Substitutions in a minibinder against a DegV family protein

The starting design is a 75-residue minibinder that rests mainly through its first and third helices on an EDD domain protein of the DegV family, from Bacillota. All structures and binding effects here are computed rather than measured, so they may be mistaken.

Target sequence: MAIKIVADSSCDLTEEMKKELNVEIAPLILELGDKSFVDDENLDVKQYIKEMNVYEGAPKTACPSPNEYMKRYEGPESVFVVTLSKFLSGSYNSAVLAKDMFMEEIGNKFIHVFDSLSAASGETMVAMKINELAKLNFSENEIVEKVSKYIKEMKTFFLLENLEHLAKAGRLNPIVAKVASMLSIKPIMCGDEGNIKLFEKVRGYKKAFNRLIDVIGEEENNFDDKILGIAHCNCLDRALEFKDAVLKKYNFKDVIIVETKGLSSTYADDGGIVIAF

Starting binder: MTAEEQILAFVRAGRNTVPGFLALADRLGNEYLRAPSEEGRQAIHAMHEVAFLAMSDDDYREFKREFDRRFPGIQ

Backbone model:
């Protein structure tokens, strides 16, 4: 069965991975005041991060339009869509509306929209799982069932140097970010049924980094068939250090490292790490 | 005084104890029950996250248990 994956631009992938997984990206729009950036292959992500870091206001984002999704549903392939958590973005609703519009205006075909309940490397992991199951010749409905179960079981954690952008964007209460700063706390954050949650308080980024490695073993006890996804924002050395430390302690099948694109970089900022497993 | 100002003033005063946070919780919880609003609910959630940051794990667990006993209808 031929498949195509359509993902929003929070799904961080290398160009090689996009080809290998047959992924088309529906881009989010990034905004720094009056200036707009499309989070597609033409975005200079490093330059965007520089501009974001000198911008004094709150960065904003807009989910892909239904048209951006709908035009990517065309073709002979069965379509599987991967979106940001519906609790973090309108991307899921936009993708579902695009499906309804496609069925009405173009015609019937298999299109399924997954709410990843996650972002960044979590979306990456969902896309990889879809491809894996398709290569094993599972039917469309079997893929939906198995990936939906995978999403519910997948765990997402992240550690940021700077919580300011997450708070300004309304994804974290500004009071919590202020208090964390006042108390010099770098909390380990997690996904909780698609929402962002404070998982554990830790003083200092390095201590939180090391603690997060241990959290993996407390949250999961069987790694033989698991892949660890690591998304990093301008800190490949940290991602490599994390990978090495994790593989010394846990027998993951594989570890995937990707660099954050525009959307993920907006919230993660320099030094941010997002893991999923 | 807004709920945000109450929470920030409380943390600045350094009264990060179970009785201290329960006194703040009684104020915010009673205000919410009297006049429910999205802002009031968000303030209570923010208070819980602040308590989590400011107290030991054991103290936070005691605070959460007591809050749930006093305000069973607030999520």

On binder helix 1, E4, I7 and L8 gather around target I175, while V11 meets target V179. Helix 3 sets E49, F52 and L53 against target L198, on a strand. Target K201 hydrogen-bonds to the binder's backbone and forms a salt bridge with its D57. Each variant below alters the template, meaning the best binder design so far.

1. What does E4Q do on helix 1? Result: the variant ranks about the same, so the template stays. Glutamine lies against target I175 as glutamate does, suggesting that this contact does not need the charge.

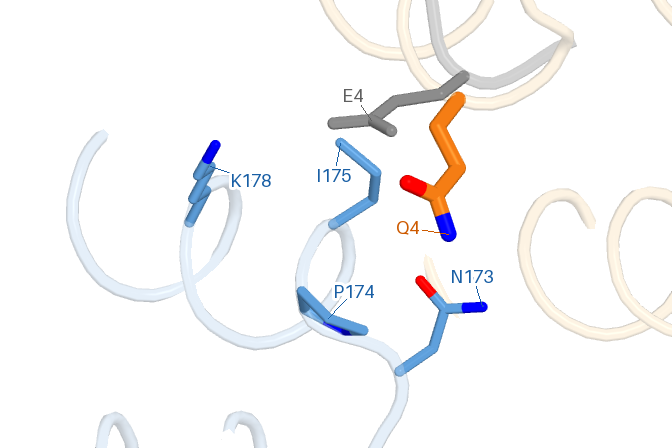
E4Q, with the old side chain gray, the new one orange, and target N173, P174, I175 and K178 blue. Throughout, dashed lines are the polar contacts of just the one model drawn; the discussion ignores those that don't recur across predictions.

2. How does E49D fare on helix 3? Result: it ranks better and becomes the template. Both acids touch target V176 and L198, but aspartate is one carbon shorter. That may let the helix settle, since binder A46 now reaches target N173 and binder V50 reaches target V176.

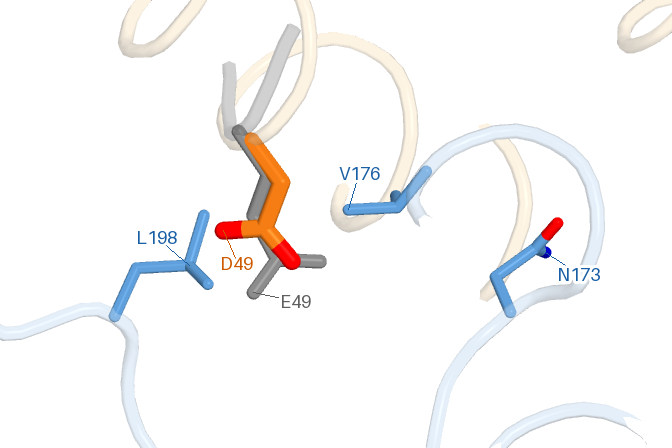
E49D beside target N173, V176 and L198.

3. What happens with E4Q/R12D/N16F? Result: the variant outperforms the template in silico, and all three substitutions carry forward. Binder position 4 stays on target I175, position 12 still only grazes target M182, and loop position 16 has no lasting target contact either way. Elsewhere, binder Q42 gains a backbone hydrogen bond to target N173. No single substitution can take the credit.

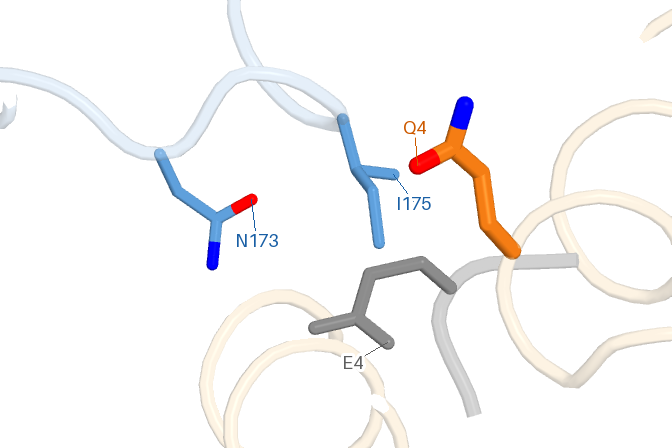
E4Q beside target N173 and I175.

4. What does F52H do on helix 3? Result: it is expected to be a far weaker binder and is dropped. Phenylalanine covers target L198 and E200, and its backbone hydrogen-bonds to target K201. Histidine keeps only the L198 contact, so its smaller, more polar ring probably fits the strand less well.

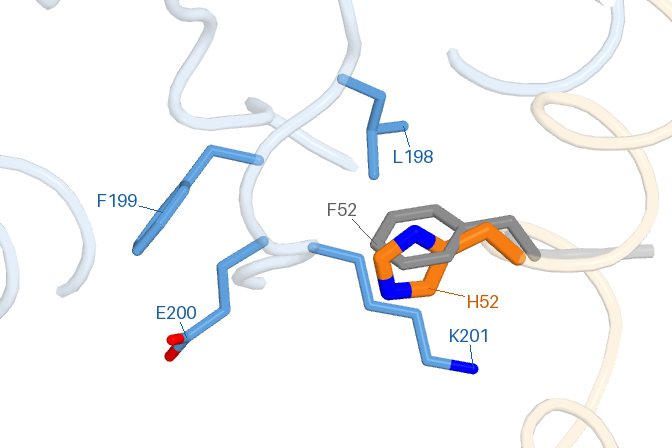
F52H with target L198, F199, E200 and K201.

5. And F52Q at the same site? Result: this variant ranks far worse, leaving F52 in place. Glutamine touches target L198 and hydrogen-bonds to the backbone of target F199, but loses the E200 contact and the bond to K201. The new polar contact apparently cannot replace what the ring provides.

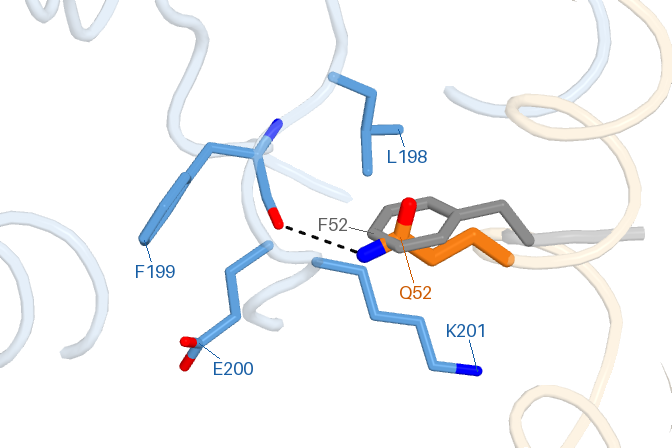
F52Q with target residues L198 through K201.

6. What follows from the reversal D49E? Result: it underperforms in silico, so aspartate stays. Glutamate still meets target V176 and L198, while binder Q42 loses a hydrogen bond to target N173. As in variant 2, the longer acid seems harder to accommodate.

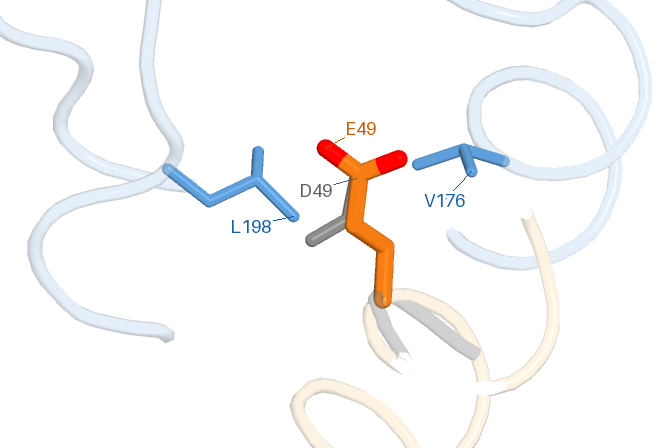
D49E next to target V176 and L198.

7. How does D49A compare? Result: the ranking is essentially unchanged, and the template keeps D49. Alanine holds on to target V176 but no longer reaches L198. Alongside the glutamate results, this suggests that a short side chain matters more here than a negative charge.

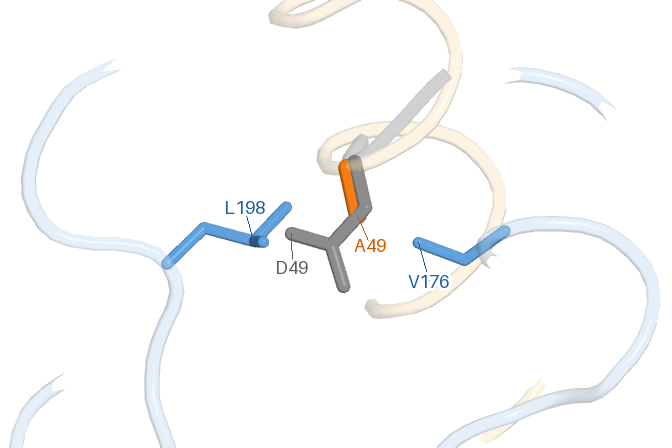
D49A next to target V176 and L198.

8. What about A46V, a turn earlier on helix 3? Result: it performs about level in silico and is not adopted. Alanine touches target N173 and I175, whereas valine touches only N173. A little more nonpolar bulk appears tolerable, even though binder Q42 stops hydrogen-bonding to N173.

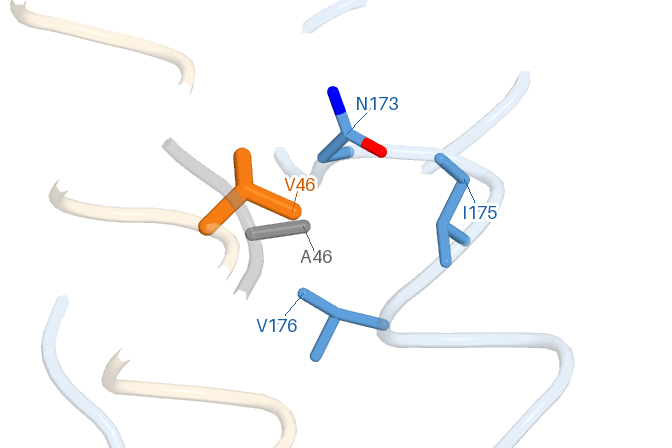
A46V among target N173, I175 and V176.

9. What does L53V do on helix 3? Result: the variant is expected to be a much weaker binder, so leucine remains. Leucine reaches into a hydrophobic patch formed by target V179, A180, I185 and L198. Valine retains only A180 and I185 and loses the backbone hydrogen bond to target K201. It is probably too short to fill the space.

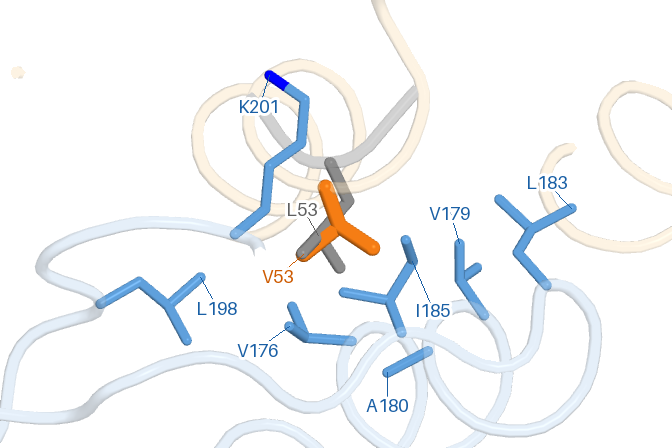
L53V with target residues including V179, A180, I185, L198 and K201.

10. How does Q4D fare on helix 1? Result: it ranks worse and is set aside. Aspartate still touches target I175, but binder I7 loses its own contact there, and binder Q42 no longer bonds to target N173. Since glutamate and glutamine rank alike in variant 1, shorter reach is a likelier cause than charge alone.

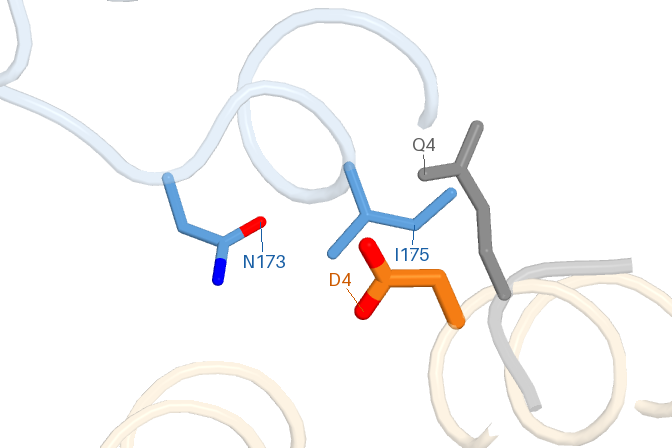
Q4D beside target N173 and I175.

11. What is the effect of F52R? Result: it underperforms the template in silico and is not kept. Arginine trades the ring's packing for hydrogen bonds to the backbone of target L198 and F199. It preserves the backbone bond to target K201, which may explain why it costs less than histidine or glutamine.

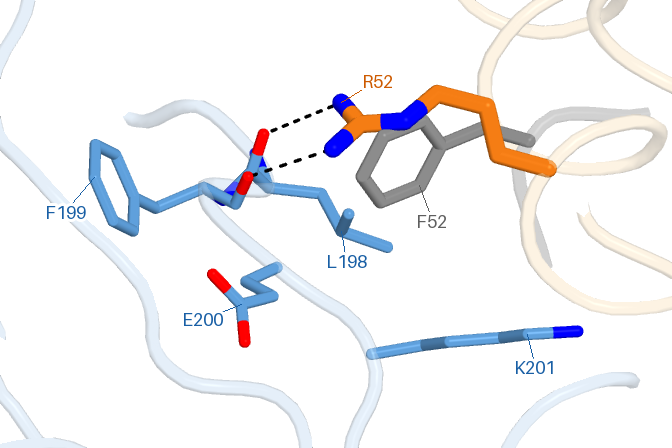
F52R alongside target L198, F199, E200 and K201.

12. Where does A46N land? Result: it ranks far worse, and alanine stays. Asparagine hydrogen-bonds to target N173 and still touches I175, but binder Q42 loses its bonding to N173 and binder D49 leaves target L198. Valine is similar in size and also loses the Q42 bonding without penalty, so the trouble may be a polar amide in a close-packed spot.

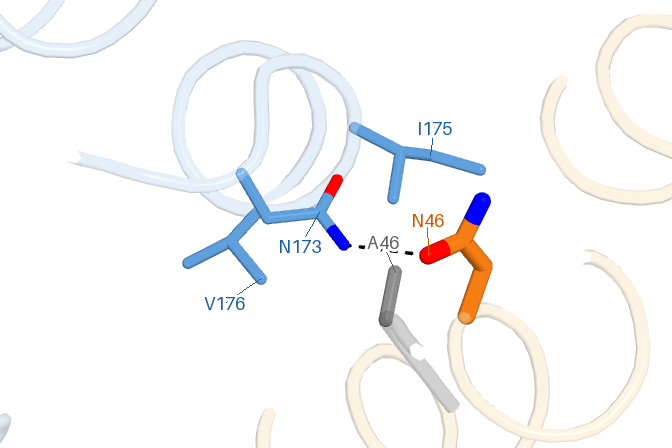
A46N among target N173, I175 and V176.

13. What does L8E/D12V/A46L do across helices 1 and 3? Result: the combination is expected to be a weaker binder, and the template stands. Binder position 8 shifts from target K178 to I175, position 12 brushes target K178 instead of M182, and L46 keeps alanine's partners. Binder L53 also loses its backbone bond to target K201. A charge beside hydrophobic I175 or crowding at position 46 could be responsible, but the effects cannot be separated.

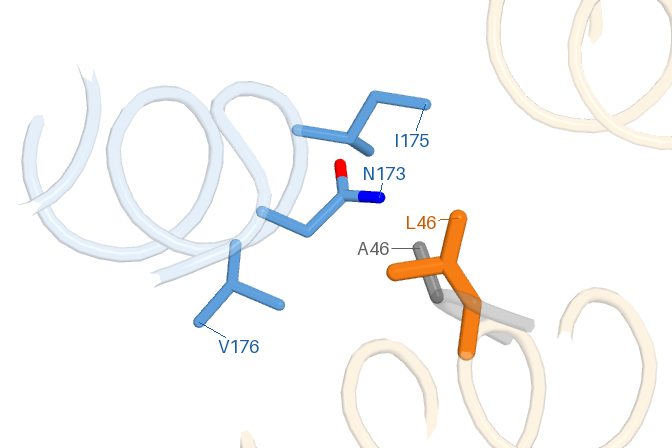
A46L with target N173, I175 and V176.

14. How does I7L compare on helix 1? Result: it outperforms the template in silico and replaces it. Both isomers lie against target I175, but with leucine, binder L8 and V11 join that contact and binder Q4 hydrogen-bonds to target N173. Moving the side chain's branch away from the backbone may help the helix fit around I175.

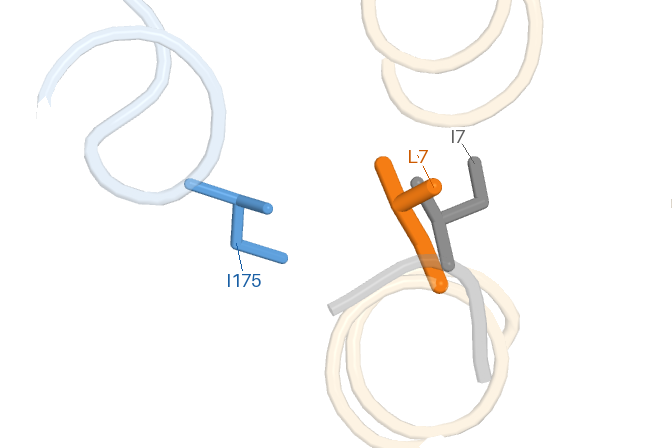
I7L at target I175, with the old binder laid onto the new pose.

15. What happens with L7K/D49Y/F52Y? Result: the variant ranks far worse and is dropped. In the template, these positions meet target I175, V176 and the strand from L198 to E200. The variant cannot be placed reliably on the target, so no new contacts are available to explain the result. Charge at position 7 and added bulk at 49 or 52 are all plausible causes.

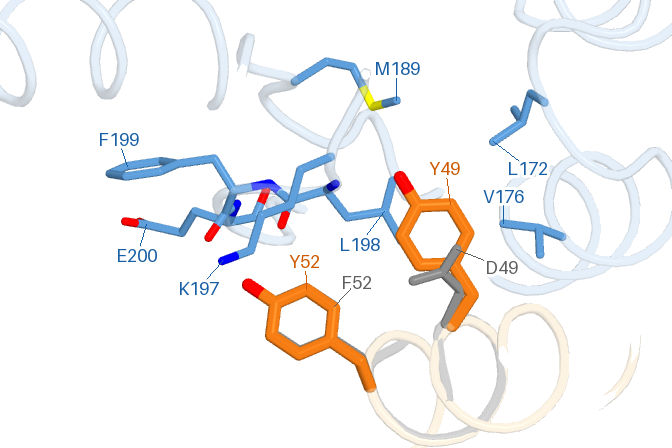
F52Y and D49Y laid onto the earlier design's pose, near target residues including V176, L198, F199 and E200.

The best design overall is variant 14, which carries E4Q/I7L/R12D/N16F/E49D. It ranks far better than the start, and its interface is predicted with confidence.

Final binder: MTAQEQLLAFVDAGRFTVPGFLALADRLGNEYLRAPSEEGRQAIHAMHDVAFLAMSDDDYREFKREFDRRFPGIQ

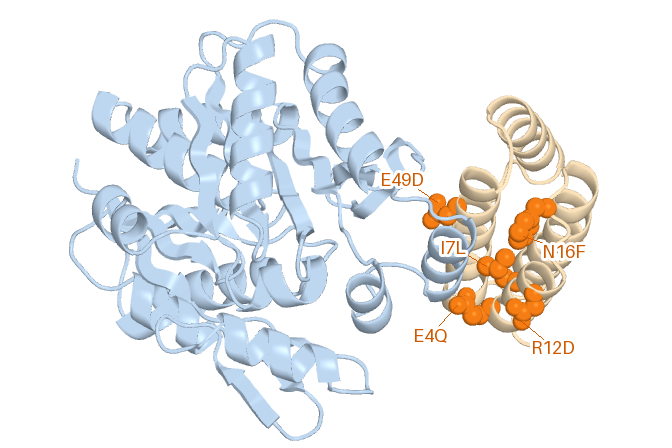
The whole final complex, with the target pale blue, the binder pale orange and the side chains that differ from the start as orange spheres.

Against this target, the predictions favor hydrophobic packing from two binder helices. On helix 3, they favor phenylalanine at 52 across target L198, F199 and E200, and leucine at 53 in the patch around target A180 and I185, with the backbone at 52 and 55 bonded to target K201. Nearby binder positions do best when compact: aspartate or alanine at 49, and alanine or valine at 46. On helix 1, the preferred arrangement surrounds target I175 with L7, L8 and V11, plus a glutamine-length side chain at 4.

The predictions disfavor histidine, glutamine or arginine at binder position 52, valine at 53, asparagine at 46, glutamate at 49 and aspartate at 4. At 46 and 52, nonpolar side chains rank above polar replacements even when those form new hydrogen bonds to the target.